# Mutating a minibinder against an SRPBCC domain-containing protein

The target is an SRPBCC domain-containing protein from a Leptospiraceae bacterium.

Target sequence: MALLDRAKEEVRAEIYEVEVIRASVREVFEAMTNARIIDEWGAGPSRFQARPGGKFFLWDGEMFGMVCEVQAPVRIVYTLREHWWDPDWKDSMVCWTLKEVDRGTELTLSHSGLPGRKVREAHRDGWGEYFLGPMKAYLEYSRS

Starting binder: SPEEDFDFSSFNDEARAALRALFRRIAAEGGFTERADRRLKGLALRLFYKGLVNDEQFDAIMEGASEIYREAARREREARRR

Predicted structure:
Amino acid sequence: MALLDRAKEEVRAEIYEVEVIRASVREVFEAMTNARIIDEWGAGPSRFQARPGGKFFLWDGEMFGMVCEVQAPVRIVYTLREHWWDPDWKDSMVCWTLKEVDRGTELTLSHSGLPGRKVREAHRDGWGEYFLGPMKAYLEYSRS
Amino acid sequence: SPEEDFDFSSFNDEARAALRALFRRIAAEGGFTERADRRLKGLALRLFYKGLVNDEQFDAIMEGASEIYREAARREREARRR
Repeated sequence: MALLDRAKEEVRAEIYEVEVIRASVREVFEAMTNARIIDEWGAGPSRFQARPGGKFFLWDGEMFGMVCEVQAPVRIVYTLREHWWDPDWKDSMVCWTLKEVDRGTELTLSHSGLPGRKVREAHRDGWGEYFLGPMKAYLEYSRS
Repeated sequence: SPEEDFDFSSFNDEARAALRALFRRIAAEGGFTERADRRLKGLALRLFYKGLVNDEQFDAIMEGASEIYREAARREREARRR
């Protein structure tokens, strides 16, 4: 069941990224879901209610959504939209899974339902530049 | 200055006005930071999906933002080495 679900996510995802981060699963999960830590590594001002139905925003409301599923510390699913998206556009869907590996945590991003090719390409670049890169650097080298 | 380096000539009045307004806000907020880069690229997407810019104009905004941001970052590193 879990392997089939992951394969379906890979095939359906418009953005699929895997990072290995030299930190524990709990540390990575907290960096993604604890607003104080999110603000420290660079995606703040933020708010994050890490529970089903909880709301969140990143970068002072530039992106926001609602949490759909939480299996702390190994999985979180939430909707995501940018503040300028047309109200008639459906929210995109983001799934994060975290797995313990020898060198830390294997973090997998699956992002689907983006409202067009240019938005998809911009988000692919933005995940690396504005989210994954800074968070990985924080967790591996720059905790305060 | 990033506004002086950006070519506004190909854009219609509405797109040009939105771009100039954002550049002025960026300057007032302290220059071309990561936040400025994100906002300019978001504006490019919004203008494109509203039909106010075409593919070539969209690409020009995206590339211009990246070039300006990279140059701003390079100058910041040089100033710190002095």

Nothing here was measured experimentally; both the structures and the effects on binding are computational predictions.

## Step 1: Positions 48, 58 and 68

The binder changes F to Y at positions 48 and 58, and I to L at position 68. Its predicted hold on the target is tighter. Both rings still lie against target K118, now with hydroxyls that may suit its polar surroundings, although binder D55 loses its salt bridge to that lysine. Position 68 makes no lasting contact either way. The contributions cannot be separated, and all three mutations enter the working design.

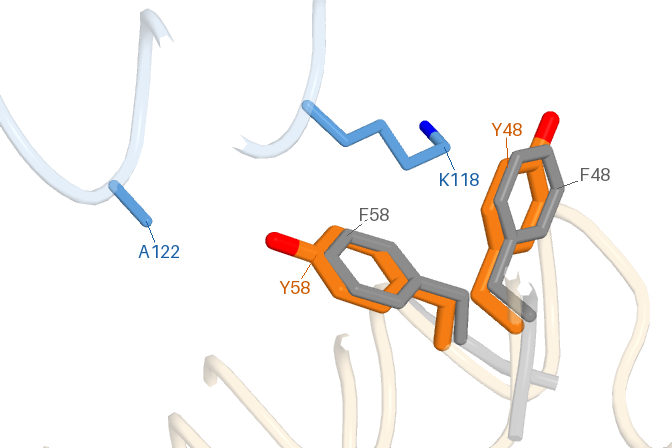
F to Y at positions 48 and 58 near target K118 and A122, with old side chains gray, new ones orange and target residues blue. Throughout, dashed lines are the polar contacts of just the one model drawn; the text follows the consensus of the predictions, so the two can differ.

## Step 2: Position 46

R to F at position 46 is predicted to reduce affinity sharply relative to the working design. Either side chain rests against target W84, so the contacts do not explain the loss. The arginine stays.

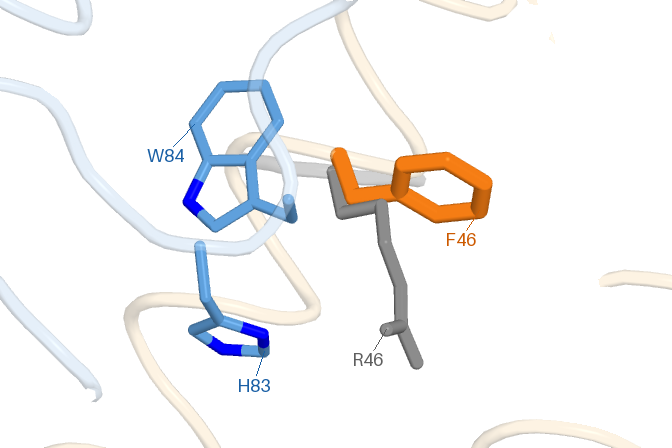
R to F at position 46, beside target H83 and W84.

## Step 3: Positions 45, 46 and 55

With L to I at position 45, R to L at 46 and D to Y at 55, one would expect far weaker binding. In the working design, L45 nestles among target W84, K118, V119 and A122, where a β-branched isoleucine may fit less well. The variant has no reliable placement to test that idea, and it is dropped.

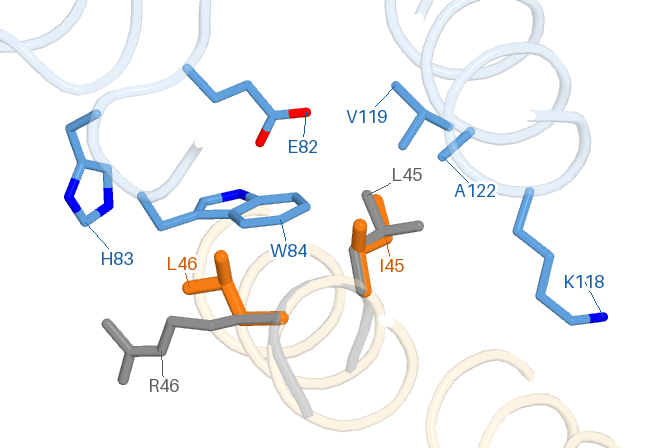
L to I at position 45 and R to L at 46, overlaid on the earlier pose near target W84, K118, V119 and A122.

## Step 4: Positions 34, 38 and 49

Should we change E to D at position 34, R to Q at 38 and Y to F at 49, recognition is predicted to deteriorate severely. Glutamine cannot keep the salt bridge from binder R38 to target E62, and phenylalanine presumably forfeits the hydrogen bond from binder Y49 to the target's K118 backbone. With the docking uncertain, these remain inferences. None is kept.

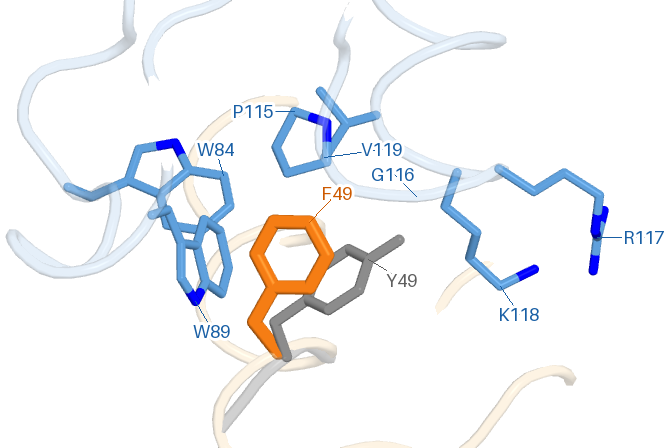
Y to F at position 49, superposed on the earlier pose by target W84, W89, K118 and V119.

## Step 5: Position 35

The mutation is R to H at position 35, and the modelled hold is about the same. The arginine only grazes target D60, and histidine only grazes target G42 and W59, suggesting little is at stake. Binder R38 gains a backbone hydrogen bond with target Y130, without evident benefit. The working design keeps R35.

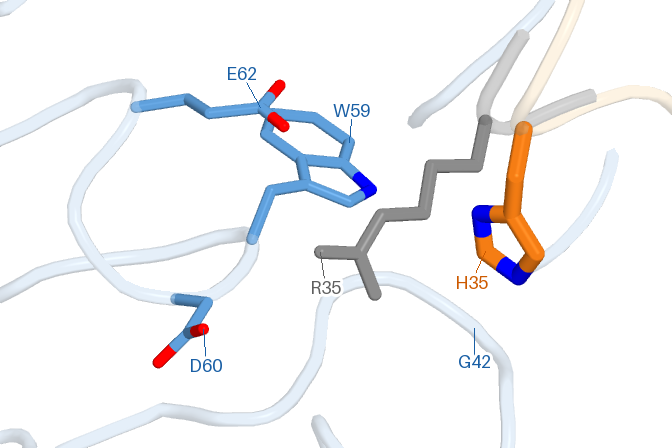
R to H at position 35, with target G42, W59, D60 and E62.

## Step 6: Positions 34, 48 and 58

E to Y at position 34, Y to R at 48 and Y to F at 58 are together predicted to reduce affinity greatly. Beforehand, binder E34 meets target Y130 and both tyrosines meet target K118. An arginine might repel that lysine, but the variant cannot be placed with confidence. It is set aside.

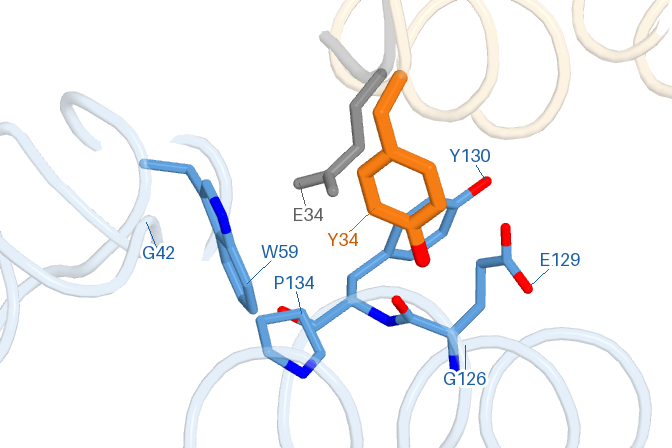
E to Y at position 34, overlaid on the earlier pose near target E129, Y130 and P134.

## Step 7: Position 42

One would expect G to S at position 42 to give tighter binding than the working design. Glycine scarcely reaches target W84, whereas serine hydrogen-bonds to target E82 and W84. The small hydroxyl probably satisfies these polar partners without crowding them, and replacing glycine may also steady the binder's second helix. S42 is carried forward.

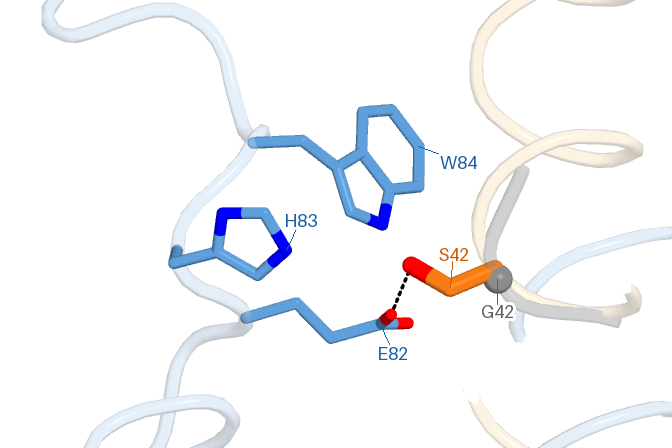
G to S at position 42, beside target E82, H83 and W84.

## Step 8: Positions 37, 38 and 69

Should we change D to K at position 37, R to V at 38 and Y to W at 69, predicted recognition deteriorates markedly. Binder K37 turns a like-charge encounter with target E129 into a salt bridge, but gives up the hydrogen bond to target Y130. Binder V38 still touches target W59 and Y130 but cannot pair with the charge on target E62, and binder W69 finds no steady partner. Binder E34 also leaves target Y130. The losses apparently outweigh the gains, and the variant is discarded.

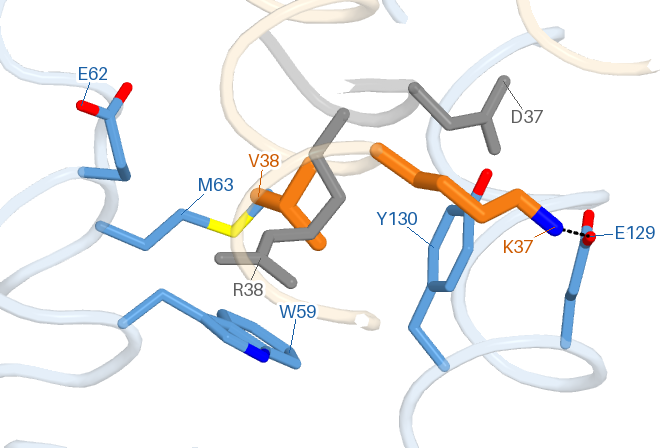
D to K at position 37 and R to V at 38, with target W59, E62, E129 and Y130.

## Step 9: Positions 38, 45 and 59

The changes are R to K at position 38, L to F at 45 and D to E at 59. The computed hold is much looser. The charges that paired with target E62 and K118 survive, but their reach changes, and phenylalanine may crowd the leucine's site. No dependable binding geometry emerges to distinguish these possibilities, and the working design stands.

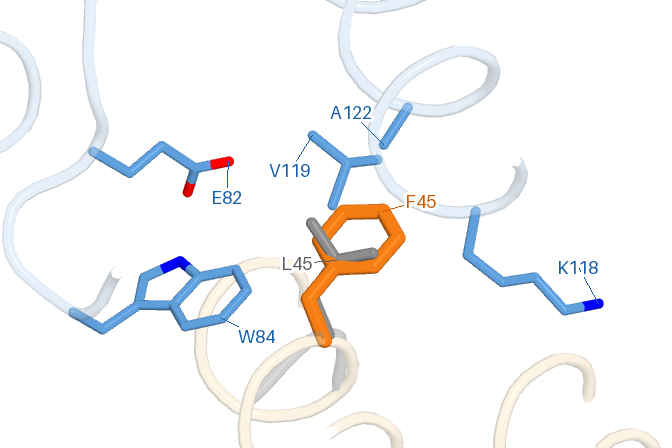
L to F at position 45, superposed on the earlier pose among target W84, K118, V119 and A122.

## Step 10: Position 55

D to W at position 55 is predicted to reduce affinity steeply. The aspartate only brushes target R117 and K118, and tryptophan makes no persistent contact. Such slight contacts hardly explain the drop, though losing a negative charge near these basic residues may matter. The binder keeps D55.

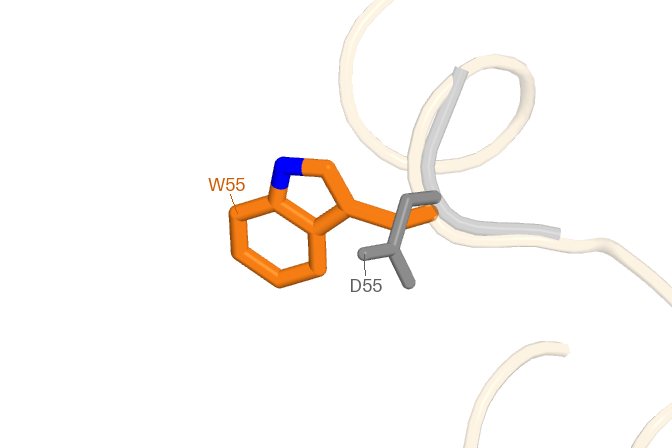
D to W at position 55, with the old binder overlaid on the new pose and no target residue near enough to draw.

## Step 11: Positions 45, 55 and 58

With L to I at position 45, D to G at 55 and Y to R at 58, one would expect much weaker binding. All three original residues lie by target K118, so removing an acid and adding a base plausibly makes this patch less welcoming to it. The variant's position is unresolved, and it goes no further.

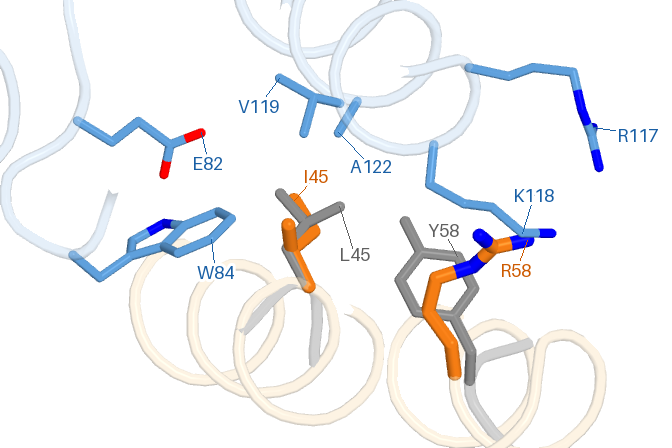
L to I at position 45 and Y to R at 58, overlaid on the earlier pose near target W84, R117 and K118.

## Step 12: Positions 38, 42 and 46

Should we change R to E at position 38, S to Q at 42 and R to Q at 46, recognition is expected to deteriorate badly. Glutamate would face the like charge of target E62, and glutamine may be too long for serine's hydrogen bonds to target E82 and W84. The modelled arrangement is too uncertain to confirm either idea, and nothing is retained.

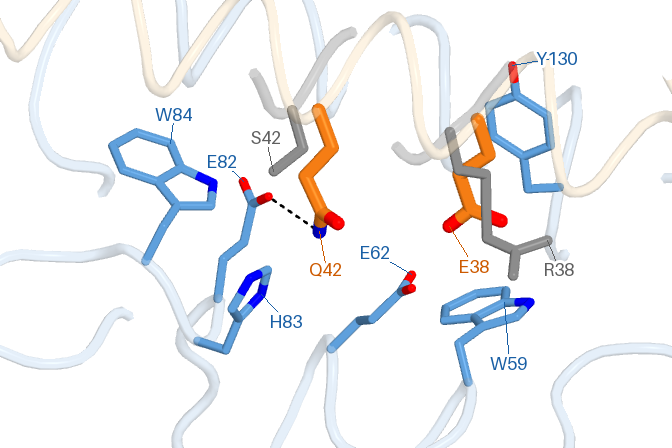
R to E at position 38 and S to Q at 42, with target W59, E62, E82 and W84.

## Step 13: Positions 34, 46 and 62

The mutations are E to L at position 34, R to F at 46 and M to K at 62. The predicted hold is tighter. Leucine keeps the contact with target Y130, probably offering the ring a better nonpolar partner while removing an acid near target E129. Binder F46 still meets target W84, and binder K62 loses methionine's faint touch on target A122.

Elsewhere, binder R35 gains a salt bridge to target E62, while binder D59 loses one to target K118. Since F46 alone fared badly in step 2, either its companions compensate or its effect depends on context. All three join the working design.

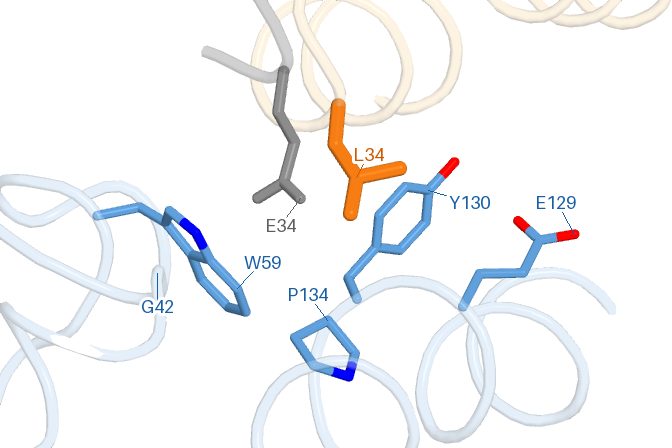
E to L at position 34, near target W59, E129, Y130 and P134.

## Step 14: Positions 38, 51 and 58

R to E at position 38, G to K at 51 and Y to R at 58 are predicted to reduce affinity drastically. Binder G51 sits in a loop without steady target contact, but the other mutations would bring like charges to target E62 and K118. Repulsion is plausible, though no trustworthy docking supports it. The variant is dropped.

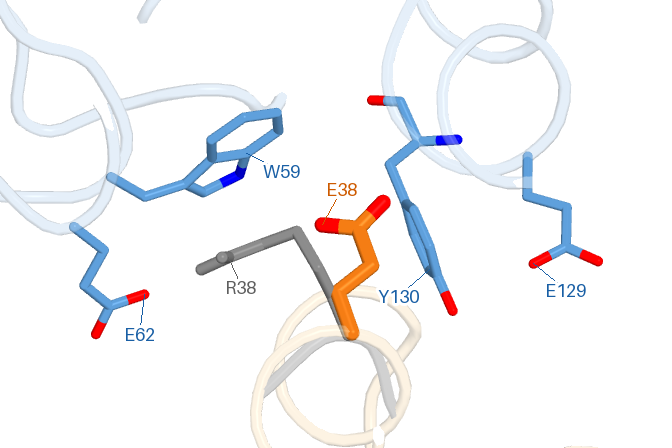
R to E at position 38, superposed on the earlier pose by target W59, E62 and Y130.

## Step 15: Positions 45, 48 and 49

With L to F at position 45, Y to R at 48 and Y to L at 49, one would expect far weaker binding. All three original side chains contact target K118, and binder Y49 also spans target W84, W89 and V119. Reshaping them together probably spoils that fit, although the new contacts cannot be read reliably. The working design is unchanged.

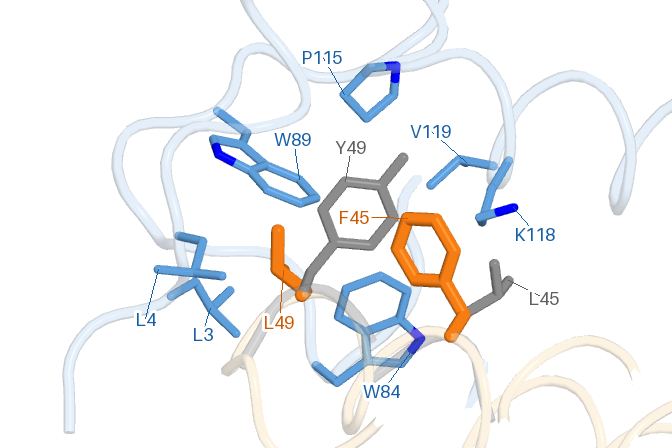
L to F at position 45 and Y to L at 49, overlaid on the earlier pose near target W84, W89 and K118.

## Step 16: Position 38

Should we change R to M at position 38, predicted recognition continues essentially unaltered. Methionine loses the salt bridge but still lies against target W59, E62 and Y130, while binder R35 switches its salt bridge from target E62 to D60. In this background, a long side chain covering the aromatic rings seems to matter more than positive charge. The binder keeps R38.

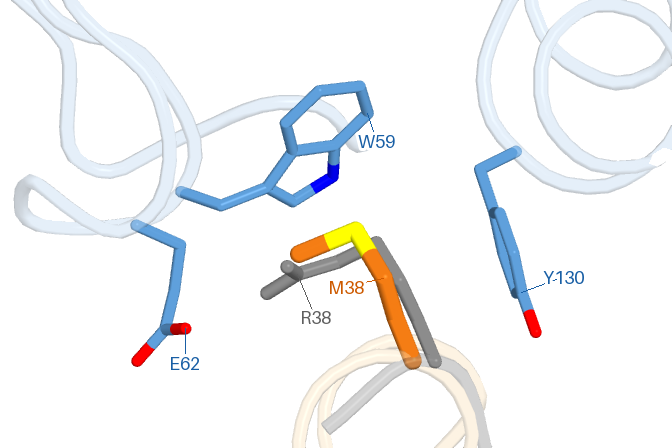
R to M at position 38, with target W59, E62 and Y130.

## Step 17: Positions 34, 46 and 48

The changes are L to E at position 34, F to R at 46 and Y to F at 48. The modelled hold is far looser. Each restored starting residue keeps its position's partner, but binder R35 and K41 lose their salt bridges to target E62 and E129, respectively. That suggests a wider shift that cannot be assigned to one mutation. None is adopted.

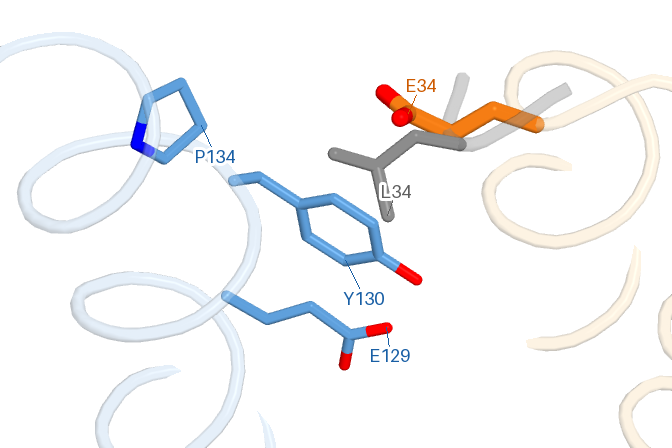
L to E at position 34, beside target E129, Y130 and P134.

## Step 18: Positions 45, 51 and 58

L to I at position 45, G to Q at 51 and Y to F at 58 are predicted to reduce affinity. Isoleucine loses leucine's contact with target A122, while binder F58 still meets target K118 and binder Q51 finds no steady partner. Binder Y49 gains a hydrogen bond to the target's P115 backbone, but binder S42 loses its bond to target W84 and binder K41 its bridge to target E129. Altered branching at 45 may contribute. The variant is not kept.

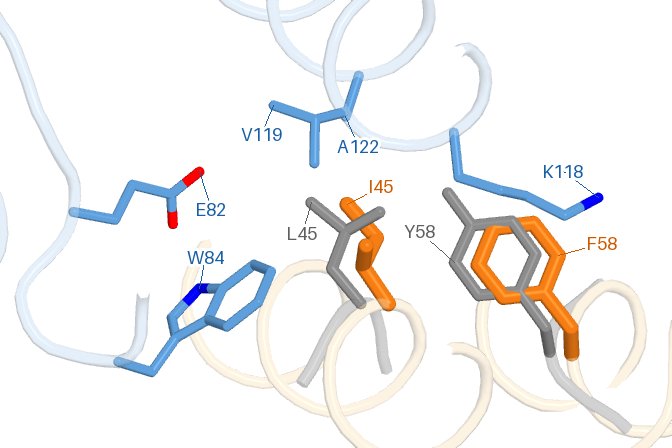
L to I at position 45 and Y to F at 58, with target W84, K118, V119 and A122.

## The final design and what the target favors

The best design comes from step 13 and is predicted to bind far better than the start. It carries L34, S42, F46, Y48, Y58, K62 and L68.

Final binder: SPEEDFDFSSFNDEARAALRALFRRIAAEGGFTLRADRRLKSLALFLYYKGLVNDEQYDAIKEGASELYREAARREREARRR

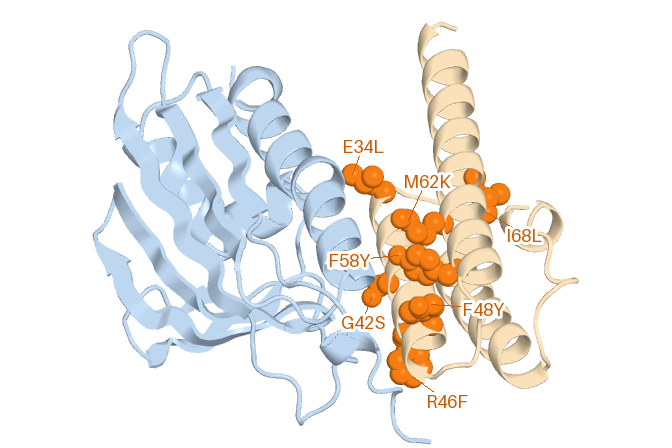
The whole final complex, with the target pale blue, the binder pale orange and side chains that differ from the start as orange spheres.

The binder's second helix carries most of the confidently modelled interface. Against target W59 and Y130, the predictions favor a long side chain at binder position 38, either arginine or methionine, with leucine nearby at 34. Basic residues at 35, 39 and 41 complement target E62 and E129. At 42 they favor serine, a small hydrogen-bonding partner for target E82 and W84 and the only gain isolated to one mutation.

Around target W84 and K118, they favor leucine at binder position 45, tyrosines at 48, 49 and 58, and aspartate at 55, though most of this evidence comes from combined mutations. Phenylalanine at 46 is supported only in combination. The predictions argue against tryptophan at 55 and, less directly, against isoleucine or phenylalanine at 45, an acid at 38, and arginine at 48 or 58 beside target K118.